The target is a glyoxalase-like domain-containing protein from Actinomycetes: MRLVWVLDTCDAERLAVFWGAALGYERDEADPPYIFLRDPGGLRPDLILQDVPEPKTGKNRMHLDIVVEDLHGEVSRLIGLGAVQRCAPVAEVNGGRLVVMADPEGNEFCVVREATFPEPVPATAKADG

The starting binder is an antibody Fv: VH: QVQLQQSGAELVKPGASVKLSCKASGYNRRMIVIYWVKQRPGQGLEWIGEIDRENSDTNFNEKFKSKATLTVDKSSSTAYMQLSSLTSEDSAVYYCTRGSSFAYWGQGTLVTVSA VL: DIQMTQSPASLSVSVGETVTITCRASENIDSALAWYQQKQGKSPQLLVYAAAKLLDGVPSRFSGSGSGTQYSLKINSLQSEDFGSYYCQHVLYLPPTFGGGTKLEIK

Computed backbone of the complex, before any changes:
Amino acid sequence: MRLVWVLDTCDAERLAVFWGAALGYERDEADPPYIFLRDPGGLRPDLILQDVPEPKTGKNRMHLDIVVEDLHGEVSRLIGLGAVQRCAPVAEVNGGRLVVMADPEGNEFCVVREATFPEPVPATAKADG
Amino acid sequence: QVQLQQSGAELVKPGASVKLSCKASGYNRRMIVIYWVKQRPGQGLEWIGEIDRENSDTNFNEKFKSKATLTVDKSSSTAYMQLSSLTSEDSAVYYCTRGSSFAYWGQGTLVTVSA
Amino acid sequence: DIQMTQSPASLSVSVGETVTITCRASENIDSALAWYQQKQGKSPQLLVYAAAKLLDGVPSRFSGSGSGTQYSLKINSLQSEDFGSYYCQHVLYLPPTFGGGTKLEIK
Repeated sequence: MRLVWVLDTCDAERLAVFWGAALGYERDEADPPYIFLRDPGGLRPDLILQDVPEPKTGKNRMHLDIVVEDLHGEVSRLIGLGAVQRCAPVAEVNGGRLVVMADPEGNEFCVVREATFPEPVPATAKADG
Repeated sequence: QVQLQQSGAELVKPGASVKLSCKASGYNRRMIVIYWVKQRPGQGLEWIGEIDRENSDTNFNEKFKSKATLTVDKSSSTAYMQLSSLTSEDSAVYYCTRGSSFAYWGQGTLVTVSA
Repeated sequence: DIQMTQSPASLSVSVGETVTITCRASENIDSALAWYQQKQGKSPQLLVYAAAKLLDGVPSRFSGSGSGTQYSLKINSLQSEDFGSYYCQHVLYLPPTFGGGTKLEIK
């Protein structure tokens, strides 16, 4: 069994630029209406973008979580790529933090720092990675 | 870039068989199906069938199920279509194509069946 | 099998005119429809996919529309390079059948 994500969009080219850069995924030669994004390391599931005629009409009821050590750095990076931050960072019950984001078409996703990651070191010191 | 290179024109006798080739280049691990399409002179397009070049599964238009045989050679990335028991009705250009919306077409192979 | 009825079968028109070609499916194809251009002696080329999505590099004077069983290809302000044959095709189920074609000729 292998898991693949499919995201419906009205502009697969635009979302391929965003999600390719956001995830560090590579794209294959186009197969309209599909654009295939793959993890070059082979560890994370493929993301398929599918052109559809209907626009998004409500909140997505399934979304991706991007789990990172540097929450604020990742949020800033994604904003630079064209994402929108939807909320201030929210503390989770387990001590982690998350930020709800949207892609350029308004599809919701989260950036998450799990409680098991160490807190970032201040910028004036060498960061531990 | 995806490209499909087809074999050259064929002049054959009625009752004979002919084997056409289609060599695929360009990378997309999701475009694994090769389709075949017939076009008689001055006429429209007919879908003949398809072959999955990874596992050789085929699907055919019922009209062509006894006429065409599809095979693949994975090592050379080449698909083949054999047409059997040729008649003048089989004189046509035959295309191979790839993609979910048939975005990539070979140049076509002209088959002429002449006594 | 889904039948694709394309009209008109031919048109004789001048450069600069606007043309609409229609394609009717015998059952709902959920916008899984493609349009192709074929110039004399050449392979078909994809113009429109998913009923209304223009392939990159296709001039904006081409547009596709429709849903359900009724679809159209519109060509605004025809250019000399637009003459040739046009085909619709559904790509929803097997067999993915083509329309009968429309031959677009210059006067």

The site centers on an acidic, proline-rich loop running from Asp28 to Pro33, bordered by Tyr34, Phe36, Asp46 and Asp51. The heavy chain meets this loop through CDR-H1 and CDR-H3, while the light chain reaches its prolines and continues toward Asp51 and Cys10.

Binder residues carry H: or L: for the heavy or light chain, and target residues have no prefix. Numbering is sequential along each chain. Each mutant is built on and compared with the template, the best design so far. All structures and binding changes here are computed predictions, and none has been checked by measurement.

## Mutant 1: three heavy-chain positions

H:Y27I + H:G99A + H:Y104I is predicted to weaken binding to the target. In the template, H:Tyr27 rests against Asp28, H:Gly99 grazes Asp31, and H:Tyr104 hydrogen-bonds to the backbone of Ala30. The mutant has no reliable pose, so its contacts are unknown. Isoleucine cannot make a side-chain hydrogen bond, and alanine needs more room than glycine, but no single substitution can be blamed.

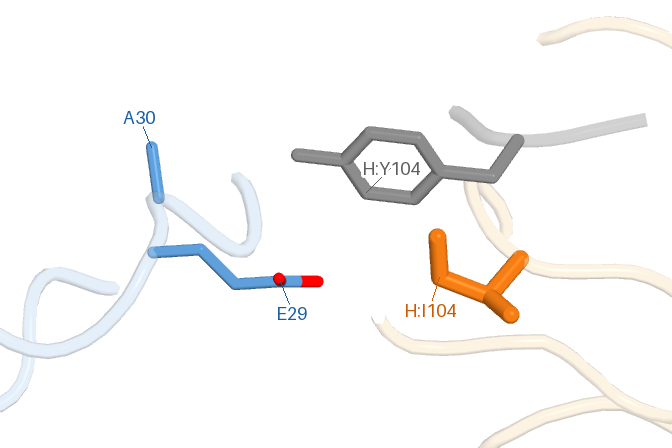
H:Y104I near Glu29 and Ala30, with the old side chain in gray, the new one in orange and target residues in blue. Throughout, dashed lines are the polar contacts of just the one model drawn; the discussion ignores those that don't recur across predictions.

## Mutant 2: arginine at L:49

The binder is changed by L:Y49R, and predicted binding suffers. L:Tyr49, a framework residue, lies against Pro32, Pro33 and Asp51 and hydrogen-bonds to that aspartate. Arginine might seem a natural partner for an acid, yet the model cannot place this mutant with confidence. A flexible, charged side chain may be a poor substitute for a flat ring beside prolines.

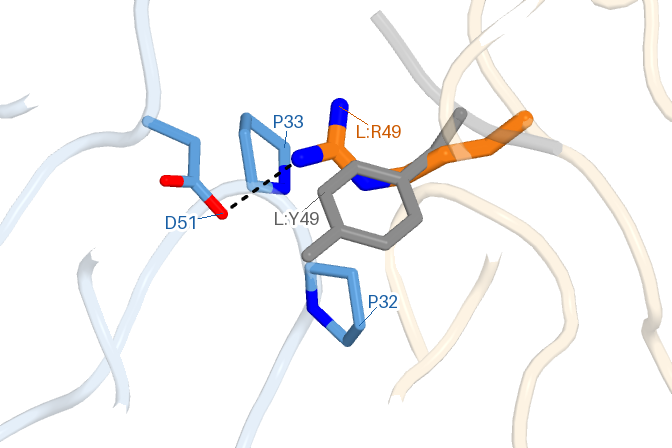
L:Y49R beside Pro32, Pro33 and Asp51.

## Mutant 3: phenylalanine at L:53

L:K53F improves predicted affinity for the target. In CDR-L2, L:Lys53 touches Asp51 and hydrogen-bonds to the backbone of Cys10. Phenylalanine gives up that bond but lies against Cys10, Asp51, Val52 and Pro53, suggesting that this largely nonpolar patch rewards coverage more than charge.

Elsewhere, L:Ser31 reaches Pro53 and H:Arg30 gains a salt bridge with Asp28, while H:Asn28 loses touch with Asp28. This mutant becomes the template.

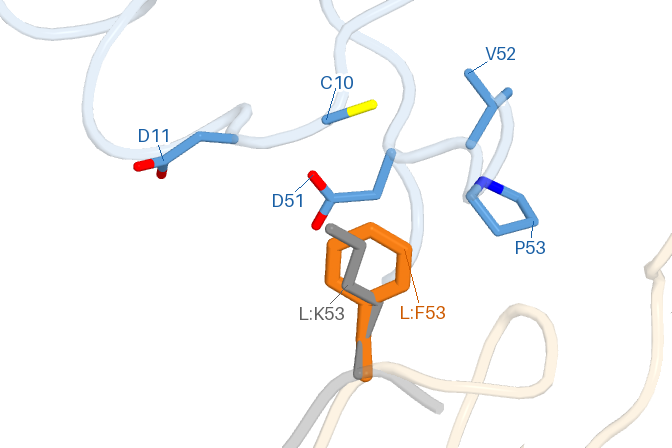
L:K53F among Cys10, Asp11, Asp51, Val52 and Pro53.

## Mutant 4: three aromatic substitutions

For H:N28Y + H:S100Y + L:Y49W, the predicted change in binding is a large decrease. In the template, H:Asn28 hydrogen-bonds to the Glu29 backbone. H:Ser100 bonds to Asp31 through both backbone and side chain and touches Tyr34, while L:Tyr49 covers the prolines. No dependable pose emerges with all three enlarged. Crowding is plausible, though the substitutions cannot be judged separately.

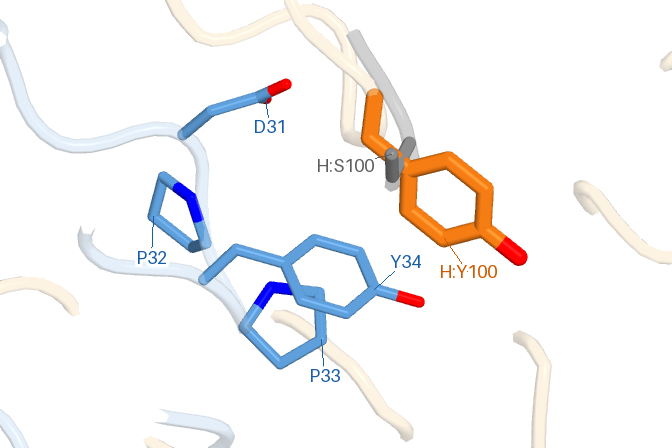
H:S100Y beside Asp31, Pro32, Pro33 and Tyr34.

## Mutant 5: isoleucine at L:49

L:Y49I is expected to weaken binding greatly. Isoleucine is hydrophobic, but it has neither tyrosine's flat face for Pro32 and Pro33 nor its hydroxyl for Asp51. The pose is too uncertain to show new contacts, though the result suggests that nonpolar character alone is insufficient here.

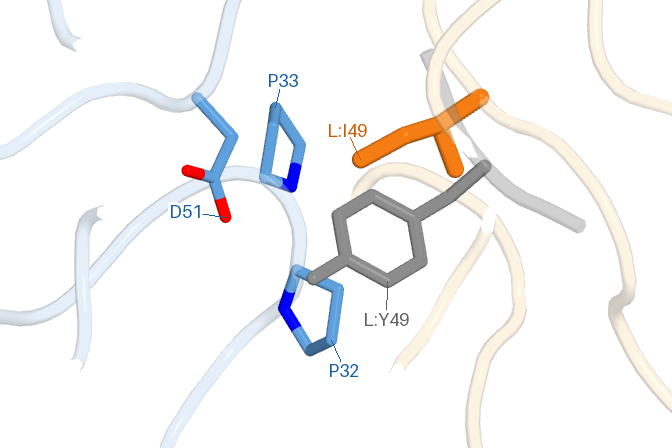
L:Y49I beside Pro32, Pro33 and Asp51.

## Mutant 6: serine at H:103

With H:A103S, predicted binding is enhanced. H:Ala103 in CDR-H3 has no consistent contact with the target, and serine only brushes Pro32. Meanwhile, H:Asn28 loses its bond to the Glu29 backbone, and H:Arg30 no longer sits near the like-charged Arg2. Relief of that repulsion could help, but the contacts offer no clear explanation. The substitution joins the template.

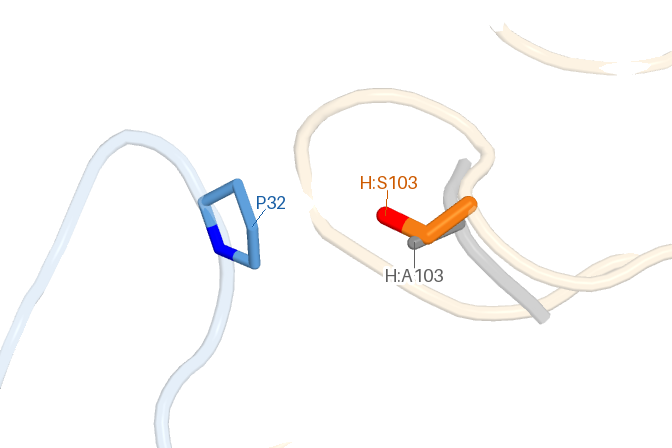
H:A103S next to Pro32.

## Mutant 7: three CDR positions

H:N28Y + L:A32K + L:V91L raises the computed affinity. In the current template, H:Asn28 touches Glu29 and hydrogen-bonds to the Ala30 backbone, and tyrosine keeps only the Glu29 contact. Neither light-chain position had a lasting contact before. Now L:Lys32 just reaches Gln50, while L:Leu91 still has none.

Nearby, H:Arg29 gains contact with Arg38, and H:Arg30 settles against Asp28 and makes a backbone hydrogen bond with Glu29. The benefit may come from a better-seated CDR-H1, but it belongs to the combination, and all three substitutions are carried forward.

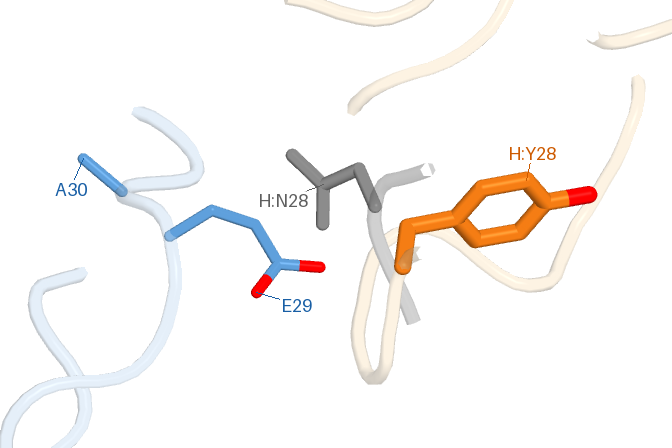
H:N28Y beside Glu29 and Ala30.

## Mutant 8: serine at L:49

The modelled effect of L:Y49S is a steep drop in binding. Serine still touches Pro32 and Pro33 but loses both the packing and the hydrogen bond with Asp51, presumably because its hydroxyl falls short. L:Ala50 now meets Pro33 and H:Met31 meets Glu29, while H:Arg30 moves back near Arg2. The added contacts apparently cannot make up for the tyrosine.

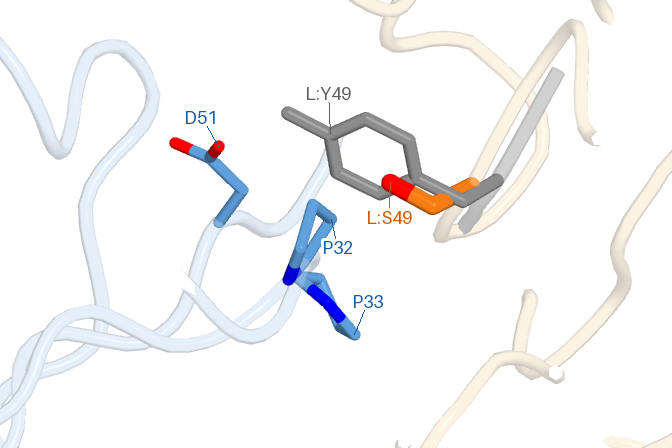
L:Y49S beside Pro32, Pro33 and Asp51.

## Mutant 9: tyrosine at H:30

H:R30Y weakens predicted binding. H:Arg30 in CDR-H1 forms salt bridges with Asp28 and Asp46, lies against Asp28, Glu29 and Phe36, and has a backbone hydrogen bond with Glu29. Tyrosine retains only the Phe36 contact and a hydrogen bond to Asp46, and neighboring H:Arg29 loses its own backbone bond with Glu29. Giving up both salt bridges in so acidic a region is a likely cost.

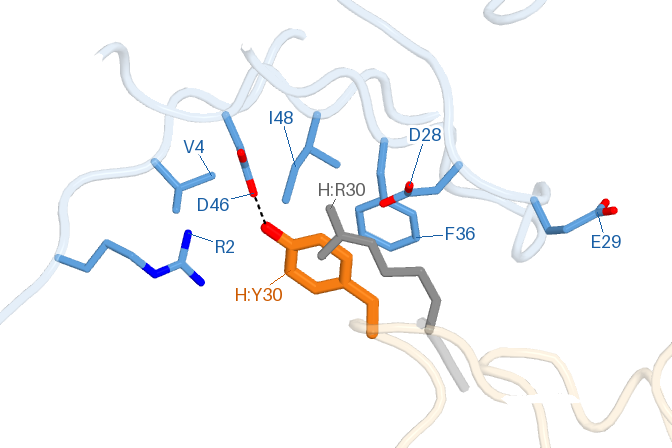
H:R30Y with Asp28, Glu29, Phe36 and Asp46 among the surrounding target residues.

## Mutant 10: glutamine at L:49

When the binder carries L:Y49Q, the prediction is severe impairment. Glutamine, like tyrosine, touches Pro32 and Pro33 and hydrogen-bonds to Asp51, losing only the packing against that aspartate. So small a difference hardly explains the size of the drop. Together with the other substitutions here, it suggests that the rigid, broad ring matters as well as the hydrogen bond.

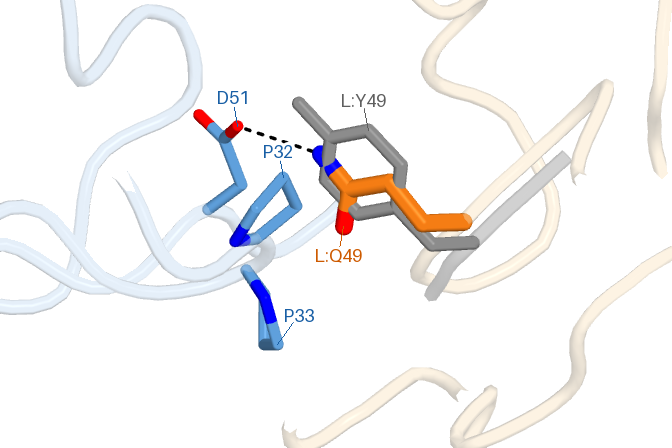
L:Y49Q beside Pro32, Pro33 and Asp51.

## Mutant 11: histidine at H:30

H:R30H leaves predicted affinity about as it is. Histidine lacks arginine's salt bridges and its Glu29 contacts, but it still touches Asp28 and Phe36 and hydrogen-bonds to Asp28. H:Arg29 takes over the salt bridge with Asp46, at the expense of its packing on Asp28 and Arg38 and its backbone bond with Glu29. This handover, absent with tyrosine, may explain why histidine is tolerated. The template keeps H:Arg30.

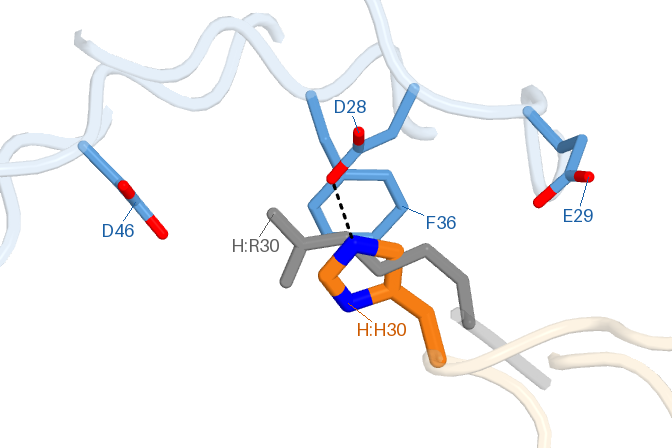
H:R30H among Asp28, Glu29, Phe36 and Asp46.

## Mutant 12: proline at H:100

For H:S100P, computed binding falls sharply. Proline sits against Asp31, Pro33 and Tyr34, but it has neither a backbone NH nor a hydroxyl, and both of serine's hydrogen bonds to Asp31 disappear. H:Arg30 also loses hold of Glu29 and approaches Arg2. A new salt bridge between H:Arg98 and Glu29 does not appear to compensate.

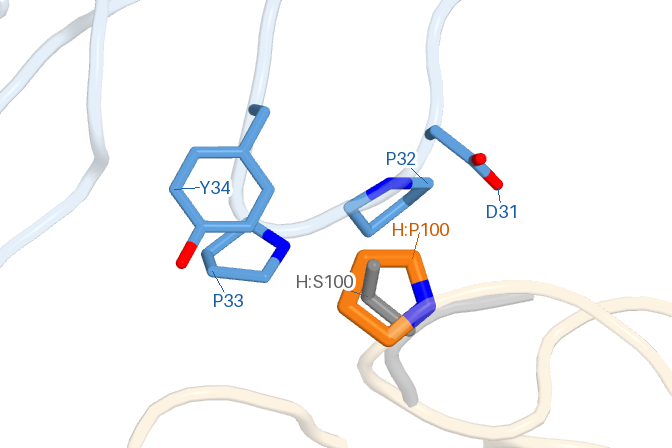
H:S100P beside Asp31, Pro32, Pro33 and Tyr34.

## Mutant 13: asparagine at H:100

H:S100N is predicted to weaken binding. Asparagine preserves serine's hydrogen bonds to Asp31 and its contact with Tyr34, and adds packing against Asp31. No lost contact accounts for the decline. The larger amide may simply fit less comfortably, which would make size important here alongside hydrogen bonding.

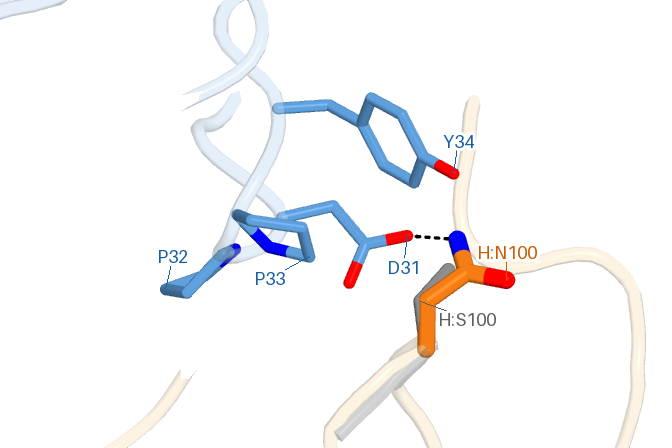
H:S100N beside Asp31, Pro32, Pro33 and Tyr34.

## Mutant 14: threonine at H:101

The binder is changed by H:S101T, and modelled binding declines. Serine and threonine both hydrogen-bond from CDR-H3 to the backbone of Pro32, so the contacts leave the result unexplained. Threonine's extra methyl group might crowd the loop or alter its preferred shape.

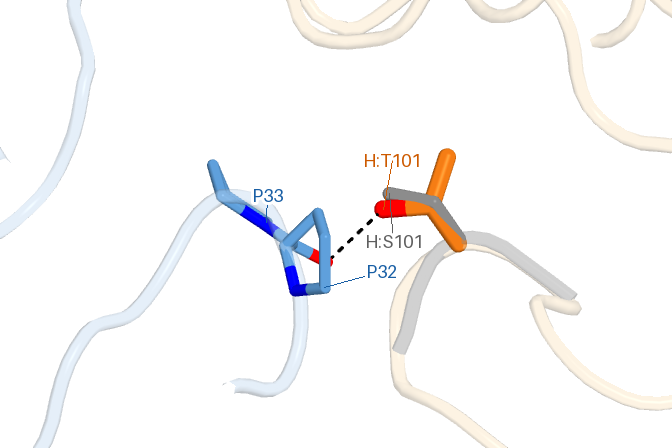
H:S101T beside Pro32 and Pro33.

## What this target wants

The best design is mutant 7, which carries H:N28Y + H:A103S + L:A32K + L:V91L + L:K53F: VH: QVQLQQSGAELVKPGASVKLSCKASGYYRRMIVIYWVKQRPGQGLEWIGEIDRENSDTNFNEKFKSKATLTVDKSSSTAYMQLSSLTSEDSAVYYCTRGSSFSYWGQGTLVTVSA VL: DIQMTQSPASLSVSVGETVTITCRASENIDSKLAWYQQKQGKSPQLLVYAAAFLLDGVPSRFSGSGSGTQYSLKINSLQSEDFGSYYCQHLLYLPPTFGGGTKLEIK

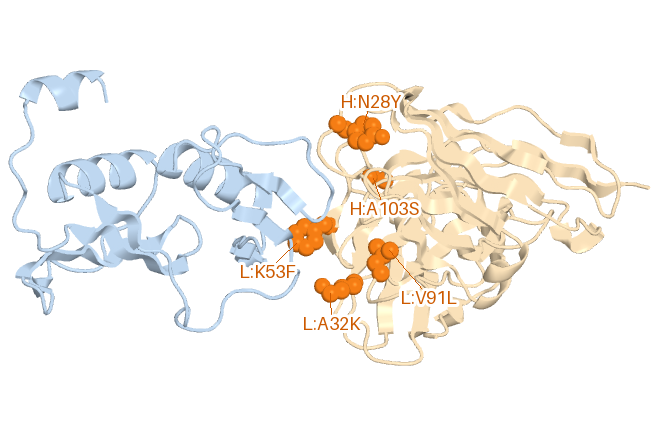
The whole final complex, with the target in pale blue, the binder in pale orange and side chains that differ from the start as orange spheres.

This design is predicted to bind far better than the starting one, although confidence in its modelled interface is only moderate.

On the light chain, the predictions favor two aromatic rings: L:Tyr49 covering Pro32 and Pro33 while bonding to Asp51, and L:Phe53 on the patch formed by Cys10, Val52 and Pro53. In CDR-H3, they favor small hydrogen-bonding side chains, with H:Ser100 at Asp31 and H:Ser101 at the Pro32 backbone. H:Ser103 also helps, for less obvious reasons. In CDR-H1, they favor positive charge facing Asp28 and Asp46, supplied by H:Arg29 and H:Arg30, with histidine tolerated at H:30. H:Tyr28, L:Lys32 and L:Leu91 are supported only as a set.

The predictions argue against replacing L:Tyr49 with a nonaromatic residue, putting tyrosine at H:30, or exchanging H:Ser100 or H:Ser101 for something bulkier, even when the hydrogen bonds survive.